# Reading an antibody interface, mutation by mutation

The target is subunit IIA of a PTS lactose/cellobiose transporter from Bacillota: MNIHENAFSIILHSGNARSKTMQALQSAREQQFSEADNLLEEAEKEINVAHKVQTEMIQSNARGEEINLSILLIHAQDHLMTAMLAIDLAKEILLLHKDKVQK

The starting binder is an antibody Fv: VH: QVQLVESGGNVVQPGRSLRLSCTASGFTFSKYNMHWVRQAPDKGLEWVAIILTEGGLTFYADSVKGRFTISRDNSKDTLYLQMNSLRAEDTAVYYCAKALTDGLGDKIMDVWGQGTTVTVSS VL: DIQMTQSPSTLSASVGDRVTITCRASQSIDDFLAWYQQKPGKAPKLLIYKADELESGVPSRFSGSGSGTEFTLTISGLQPDDFATYYCQQYYKGFTFGQGTKVEIK

In silico complex, binder last:
Amino acid sequence: MNIHENAFSIILHSGNARSKTMQALQSAREQQFSEADNLLEEAEKEINVAHKVQTEMIQSNARGEEINLSILLIHAQDHLMTAMLAIDLAKEILLLHKDKVQK
Amino acid sequence: QVQLVESGGNVVQPGRSLRLSCTASGFTFSKYNMHWVRQAPDKGLEWVAIILTEGGLTFYADSVKGRFTISRDNSKDTLYLQMNSLRAEDTAVYYCAKALTDGLGDKIMDVWGQGTTVTVSS
Amino acid sequence: DIQMTQSPSTLSASVGDRVTITCRASQSIDDFLAWYQQKPGKAPKLLIYKADELESGVPSRFSGSGSGTEFTLTISGLQPDDFATYYCQQYYKGFTFGQGTKVEIK
Repeated sequence: MNIHENAFSIILHSGNARSKTMQALQSAREQQFSEADNLLEEAEKEINVAHKVQTEMIQSNARGEEINLSILLIHAQDHLMTAMLAIDLAKEILLLHKDKVQK
Repeated sequence: QVQLVESGGNVVQPGRSLRLSCTASGFTFSKYNMHWVRQAPDKGLEWVAIILTEGGLTFYADSVKGRFTISRDNSKDTLYLQMNSLRAEDTAVYYCAKALTDGLGDKIMDVWGQGTTVTVSS
Repeated sequence: DIQMTQSPSTLSASVGDRVTITCRASQSIDDFLAWYQQKPGKAPKLLIYKADELESGVPSRFSGSGSGTEFTLTISGLQPDDFATYYCQQYYKGFTFGQGTKVEIK
């Protein structure tokens, strides 16, 4: 298992999820709600890939393969967790924007 | 217009070093991940390295790891590739490429430079 | 490392033909696949990303399909400008290109 490549993958997919989330909020401010919803869906797809890579490492460890922790892998977890939170909060913010224009 | 212009390609002997530059214009350079990709004569494309917008984060192909260093100077809108301990198999046209969208995680290369040629031979 | 295998390596076709290029990944990459076109002496040009999304300015005769491990690039109604080499590239984990498919005039 290539721990460096896995950490890299988590960082990039999580980073792209965060970027899509911020773009969705910009679209929501412009009342382009269909575009915002699509961007959040794309963000979730990216986070699911990062989560799959994490799950693969956990399952490999459960099968007896040793996981060597590194600063890069720890940093990758930070990106994953913050991107997940950003998506959750962005969904709430999007609902607020939609409520403002309803009526 | 988005434009990338590579320079610094040369003919050098094995074991020597060379530094490539890629000057960017037409976009906010600091907001985009940047890549180096190479192509040996009459061969396919080989990804070399990426540098993220998050300062200092870099990743390399196994074939160049430990020998090449990608870097950027956002104040000069310039991407660099420092190539040390050059080998004959490093002979290629080297392209820089920018990510399709801004942000940390974009991995798609939409705009490429014209390339600069590196030849490593005795 | 995810290996990308293209087929065929070379394809001869006439203007107006429908051509199909395939790309196979050694493991699932979902839809994280791009297609590039390269003409002799020039840099590659992005055609398709996310397996089936056309880049801006790319003619609609180009289309992509596939998910997982099997992907296709289709050119419907081949034009003189389309004789080039085509590369697939995965961006699921790392960045791996296929070996290329050269489309030549018959």

The site is helical, with a hydrophobic patch at the target's Phe8 and Leu12, a neighbouring His13, and charged residues including Arg18, Glu46 and Lys52. Antibody residues are labelled heavy or light and numbered sequentially along each chain; unlabelled residues belong to the target.

All structures and outcomes here are computed predictions, not measurements. Each variant is compared with the parent, the best design so far.

## Variant 1

Q: Heavy Leu57 grazes Ile11, Leu72 and His75, while light Phe32 packs against His13, Glu46 and Val49. With isoleucine and tyrosine in their respective places, is affinity predicted to rise or fall?

A: Neither; it is about the same, and the parent stays. Heavy Ile57 remains peripheral. Light Tyr32 keeps the packing and hydrogen-bonds to Glu46, without a net gain for the pair.

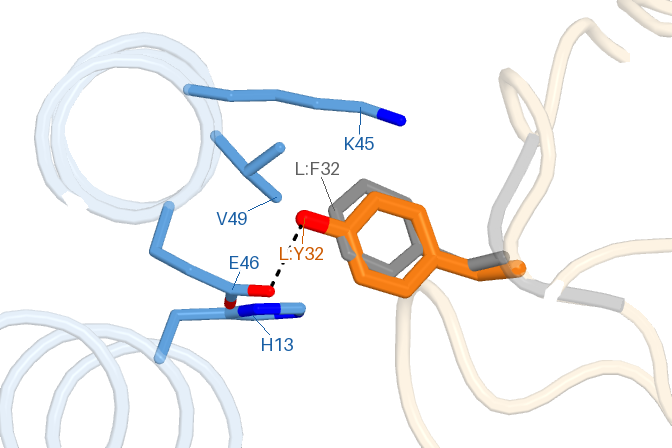
Tyrosine (orange) in place of light Phe32 (gray), beside the target's His13, Lys45, Glu46 and Val49 (blue). The close-ups each come from a single predicted structure, whose polar contacts are dashed; only those that persist from model to model count as bonds in the text.

## Variant 2

Q: Heavy Leu104 rests on Gly15 and His79, and light Asp30 forms a salt bridge with Lys52. What happens to predicted binding with tyrosine in place of the leucine and glutamate in place of the aspartate?

A: It improves, and this becomes the parent. Light Glu30 preserves the bridge, while heavy Tyr104 adds packing and a hydrogen bond with Arg18. Reaching that arginine plausibly helps, though light Phe95 loses contact with Leu12.

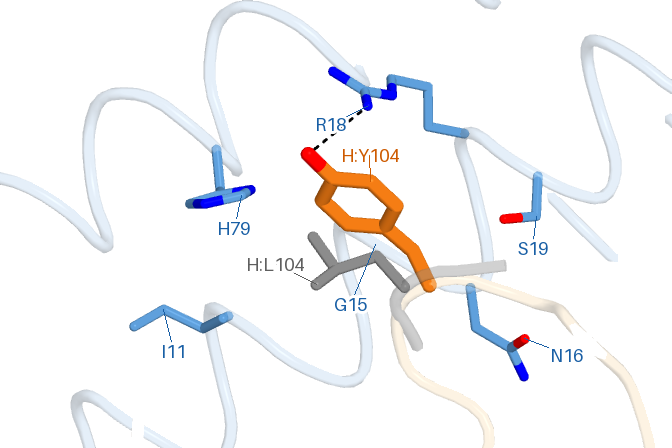
Tyrosine in place of heavy Leu104, near Gly15, Arg18 and His79.

## Variant 3

Q: Light Lys50 pairs with Glu42 but lies near the like-charged Lys20. Light Tyr92 packs on Val49 and makes a backbone hydrogen bond with His13. Is predicted binding gained or reduced with histidine and glutamine in their respective places?

A: Reduced. Light Gln92 keeps both contacts, but light His50 gives up the salt bridge, and light Lys93 loses Glu5 and Asn6. Those losses probably outweigh the relief from repulsion.

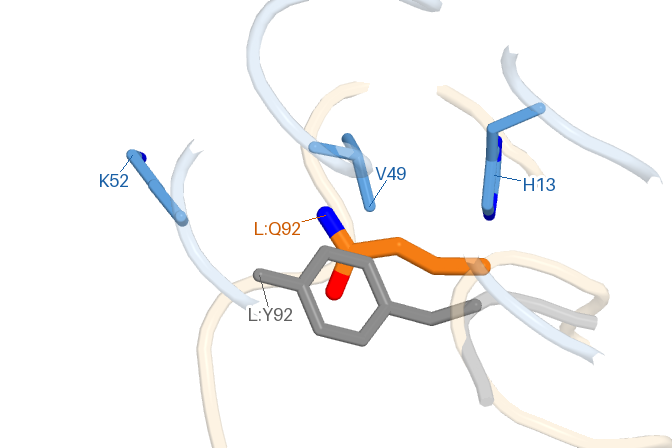
Glutamine in place of light Tyr92, near His13 and Val49.

## Variant 4

Q: Heavy Gly105 skims Leu12, Gly15 and Asn16. Would proline in its place, with glutamate in place of light Tyr92 by His13 and Val49, be expected to bind better or worse than the parent?

A: Far worse. No reliable bound arrangement emerges, so contacts cannot explain it. Proline may constrain the loop, or the new charge may sit poorly beside Val49.

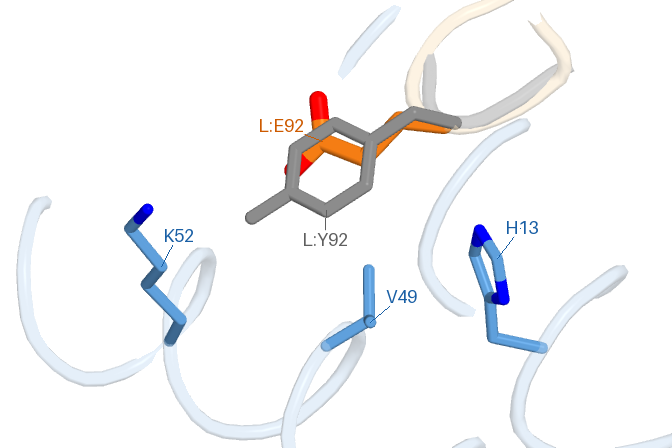
Glutamate in place of light Tyr92, with His13, Val49 and Lys52.

## Variant 5

Q: Heavy Phe59 packs against His4 and Phe8, heavy Lys107 touches Leu12 and hydrogen-bonds to His13, and light Asp31 pairs with Lys45. Isoleucine in place of both heavy residues and tyrosine in place of the light one: keep or toss?

A: Toss; predicted binding worsens. Heavy Ile59 trades His4 for Glu5, heavy Ile107 cannot bond to His13, and light Tyr31 merely packs on Lys45. Packing seems a poor substitute for these polar links.

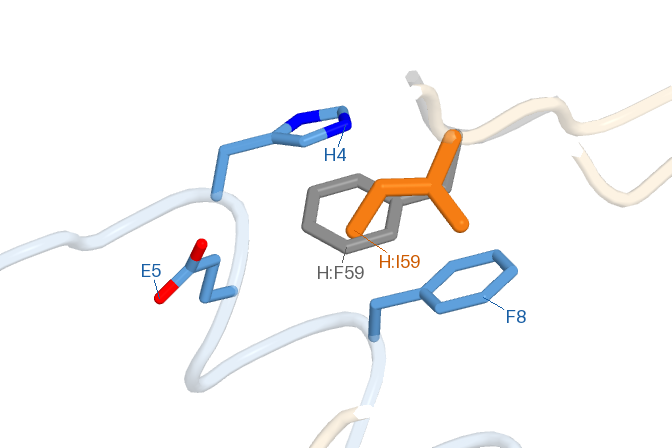
Isoleucine in place of heavy Phe59, near His4, Glu5 and Phe8.

## Variant 6

Q: Heavy Leu52 sits against Phe8 and Leu12. Does tryptophan in its place, with glutamine in place of light Tyr92 at His13 and Val49, leave modelled binding better or worse?

A: Much worse, with no dependable placement of the antibody. Variant 3 still docks with that glutamine, so suspicion falls on the bulky tryptophan.

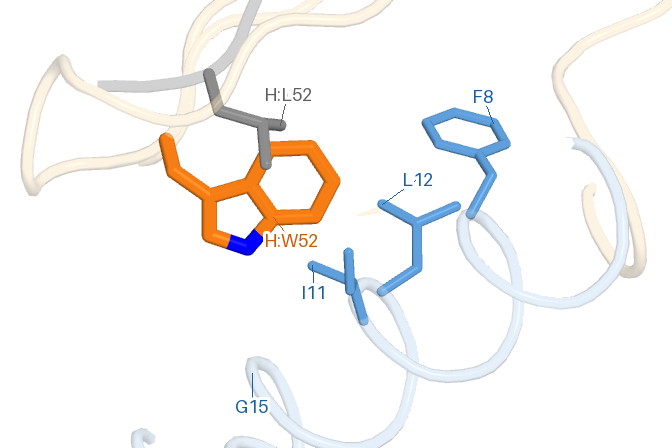
Tryptophan in place of heavy Leu52, with Phe8, Ile11 and Leu12.

## Variant 7

Q: Light Lys93 packs on Glu5 and hydrogen-bonds to Asn6, while light Gly94 only brushes Glu5. With asparagine and arginine in their respective places, does the variant gain or lose predicted affinity?

A: It loses affinity. Light Arg94 bridges to Glu5 and packs on Phe8, but the short light Asn93 just grazes Ser9. The new bridge apparently cannot repay losing the lysine's reach or the glycine's flexibility.

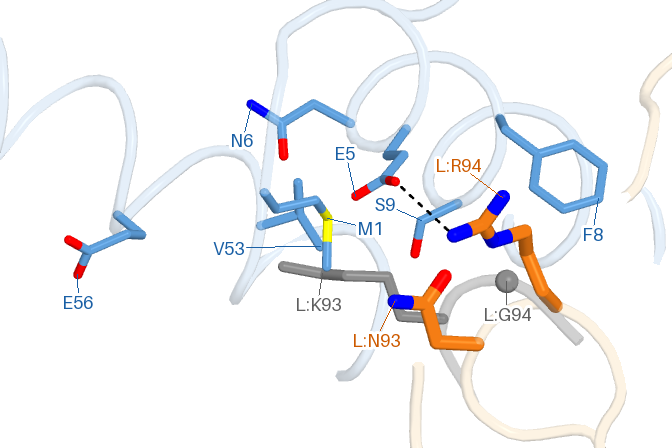
Asparagine and arginine in place of light Lys93 and Gly94, near Glu5, Asn6, Phe8 and Ser9.

## Variant 8

Q: Heavy Leu52 touches Phe8 and Leu12, and heavy Phe59 touches His4 and Phe8. What happens to predicted binding with tyrosine in place of the first and leucine in place of the second?

A: It gets far weaker, and the docking is uncertain. Both mutations alter the cover over Phe8, so either could be responsible.

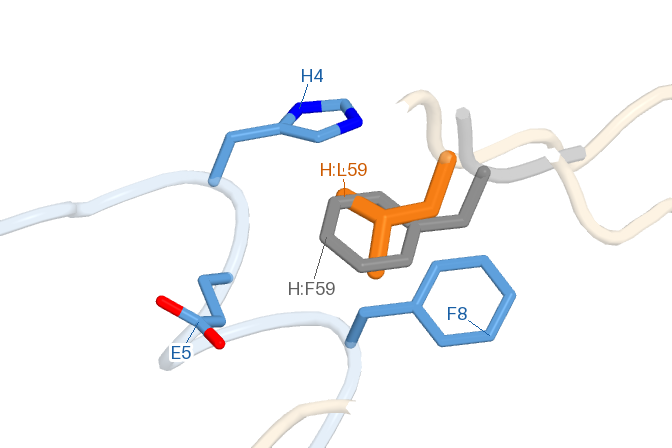
Leucine in place of heavy Phe59, with His4, Glu5 and Phe8.

## Variant 9

Q: Is modelled binding gained or reduced with proline in place of heavy Phe59, against His4 and Phe8, and serine in place of heavy Gly105, which skims Leu12, Gly15 and Asn16?

A: Reduced. Heavy Ser105 adds hydrogen bonds to the target's backbone at Gly15 and Asn16, but heavy Pro59 retains only Phe8. Losing the broad aromatic ring may cost more than those bonds return.

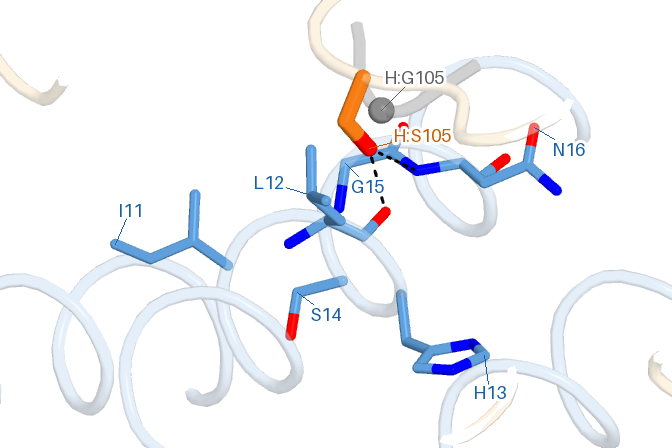
Serine in place of heavy Gly105, near Leu12, Gly15 and Asn16.

## Variant 10

Q: This variant has proline in place of heavy Phe59 (on His4 and Phe8), histidine in place of heavy Tyr104 (on Gly15, Arg18 and His79), and valine in place of light Tyr91 (grazing His13). Would it be expected to bind better or worse than the parent?

A: Worse. Light Val91 gains a backbone hydrogen bond with His13, but heavy Pro59 drops His4 and heavy His104 keeps only His79. Letting go of Arg18 likely contributes.

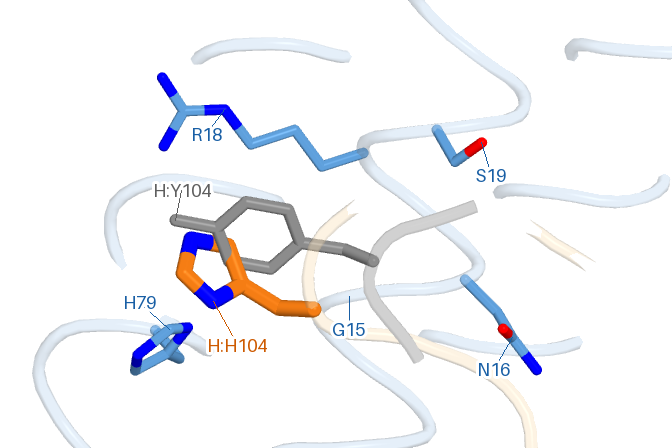
Histidine in place of heavy Tyr104, with Gly15, Arg18 and His79.

## Variant 11

Q: Phenylalanine in place of heavy Leu52 (on Phe8 and Leu12), leucine in place of heavy Tyr104 (bonded to Arg18), and histidine in place of light Asp31 (paired with Lys45): keep or toss?

A: Toss; predicted binding worsens sharply, and no convincing complex forms. Crowding at Leu12 and the removal of two polar partners are both possible causes.

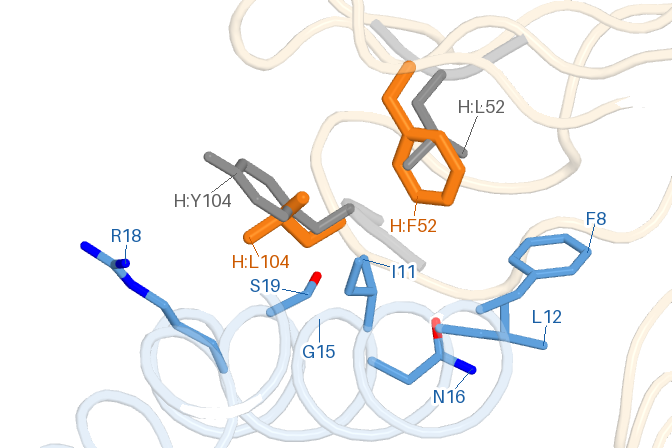
Leucine in place of heavy Tyr104 and phenylalanine in place of heavy Leu52, with Phe8, Leu12, Gly15 and Arg18.

## Variant 12

Q: Heavy Asp102 has no lasting target contact, while light Phe32 lies against His13, Lys45, Glu46 and Val49. Do serine and tyrosine in their respective places leave predicted binding better or worse?

A: Better, and both carry forward. Heavy Ser102 brushes Ser19, light Tyr32 hydrogen-bonds to Glu46, and heavy Tyr104 picks up Ile11. The same bond to Glu46 brings no net gain in variant 1, so the tyrosine cannot take sole credit.

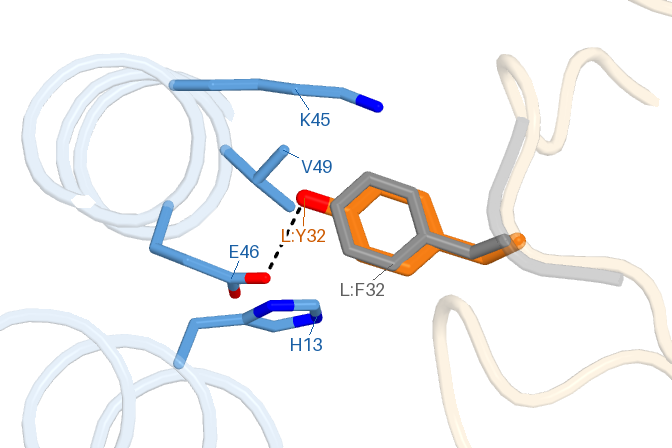
Tyrosine in place of light Phe32, among His13, Lys45, Glu46 and Val49.

## Variant 13

Q: Heavy Leu52 now packs on Leu12, and heavy Asp106 lightly touches Asn16. With phenylalanine and histidine in their respective places, is the variant predicted to gain or lose affinity?

A: It loses a great deal. Heavy Phe52 adds Ile11 and heavy His106 engages Asn16, while heavy Tyr104 loses a hydrogen bond it makes to His79 in the parent. These contacts hardly explain the drop, but every variant with a ring at heavy position 52 fares badly, suggesting limited room.

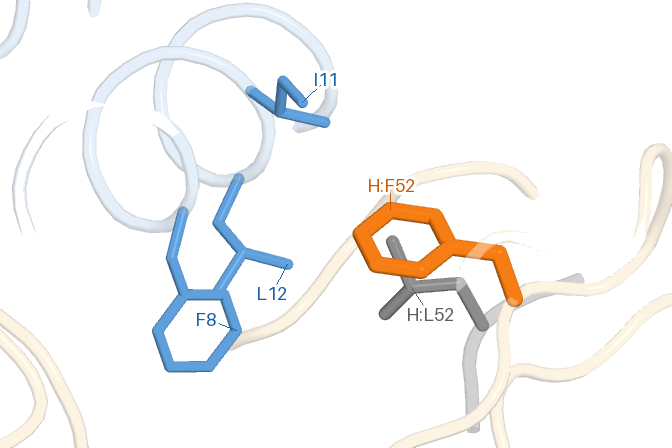
Phenylalanine in place of heavy Leu52, near Phe8, Ile11 and Leu12.

## Variant 14

Q: Heavy Ser102 brushes Ser19, heavy Tyr104 contacts Ile11, Gly15 and His79, and heavy Lys107 touches Leu12 and bonds to His13. What happens to modelled binding with glutamate in place of the first two and arginine in place of the third?

A: It improves, giving a new parent. Heavy Glu104 stays on Gly15 and forms a salt bridge with Arg18, heavy Arg107 keeps the His13 bond, and heavy Glu102 makes no stable contact. The new charge pair is a plausible benefit, offsetting some lost packing, though it is not tested alone.

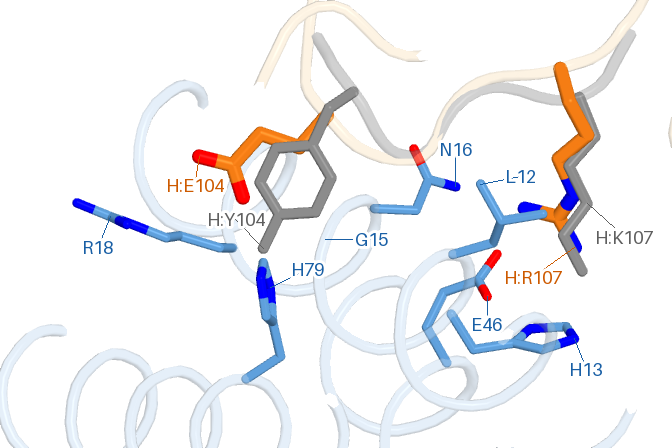
Glutamate in place of heavy Tyr104 and arginine in place of heavy Lys107, near His13, Gly15 and Arg18.

## Variant 15

Q: Heavy Ile50 rests on Phe8. Light Lys93 now packs on Glu5 and Ser9, bonds to Asn6 and bridges to Glu56. Is predicted binding gained or reduced with phenylalanine in place of each?

A: Reduced. Heavy Phe50 reaches Leu12, but heavy Leu52 loses it. Light Phe93 packs without the hydrogen bond or salt bridge, probably a poor trade in this polar, acidic corner.

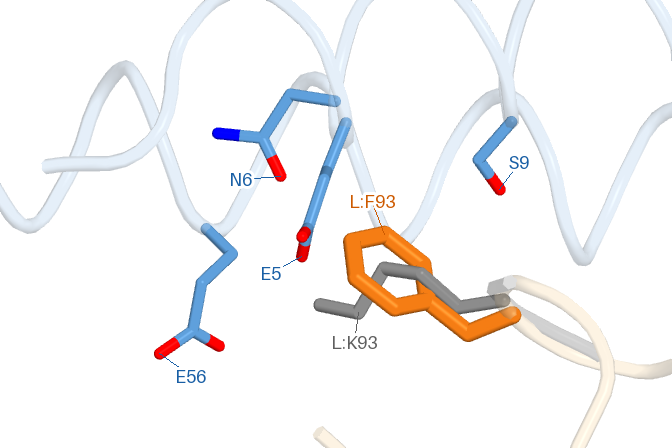
Phenylalanine in place of light Lys93, with Glu5, Asn6, Ser9 and Glu56.

## Variant 16

Q: Neither heavy Gly55 nor heavy Glu102 touches the target consistently. Would glutamate and serine in their respective places be expected to bind better or worse than the parent?

A: Neither; about the same, so the parent stays. Heavy Glu55 hydrogen-bonds to His75 and His79, and heavy Ser102 remains out of contact. Packing lost elsewhere, at Leu72 and Phe8, may cancel the gain.

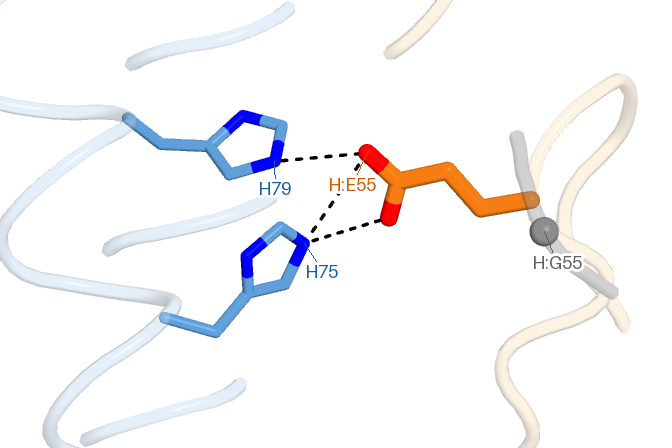
Glutamate in place of heavy Gly55, near His75 and His79.

## What this target wants

The best design is variant 14, with heavy Glu102, Glu104 and Arg107 and light Glu30 and Tyr32. It is predicted to bind far better than the start, with moderate confidence in the modelled interface.

Its sequence is: VH: QVQLVESGGNVVQPGRSLRLSCTASGFTFSKYNMHWVRQAPDKGLEWVAIILTEGGLTFYADSVKGRFTISRDNSKDTLYLQMNSLRAEDTAVYYCAKALTEGEGDRIMDVWGQGTTVTVSS VL: DIQMTQSPSTLSASVGDRVTITCRASQSIEDYLAWYQQKPGKAPKLLIYKADELESGVPSRFSGSGSGTEFTLTISGLQPDDFATYYCQQYYKGFTFGQGTKVEIK

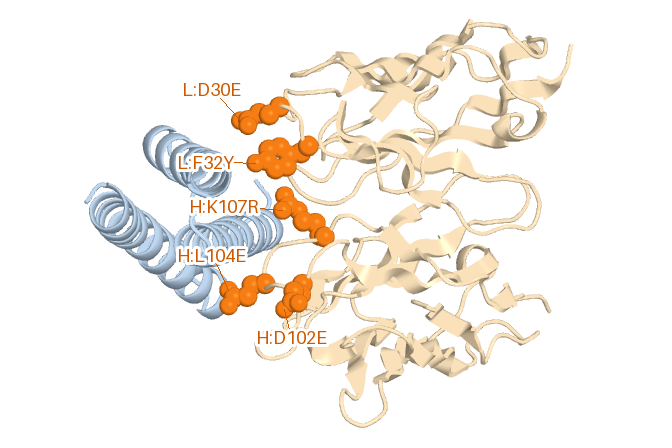
The final complex, with the target pale blue, the binder pale orange and side chains that differ from the start as orange spheres.

The predictions favor covering the target's Phe8 and Leu12 with hydrophobic side chains of the original sizes: heavy Ile50, Leu52 and Phe59, and light Phe95. Around that core, they favor a partner for Arg18 at heavy 104, a long hydrogen-bond donor for His13 at heavy 107, and rings against Val49 at light 32 and 92. Charges should be complementary, with acids at light 30 and 31 facing Lys52 and Lys45, and lysines at light 50 and 93 facing Glu42 and Glu56.

The predictions argue against aromatic rings at heavy 52, smaller residues at heavy 59, replacing heavy Gly105, and trading salt bridges for packing alone. Because every variant combines mutations, these preferences are inferences about individual positions.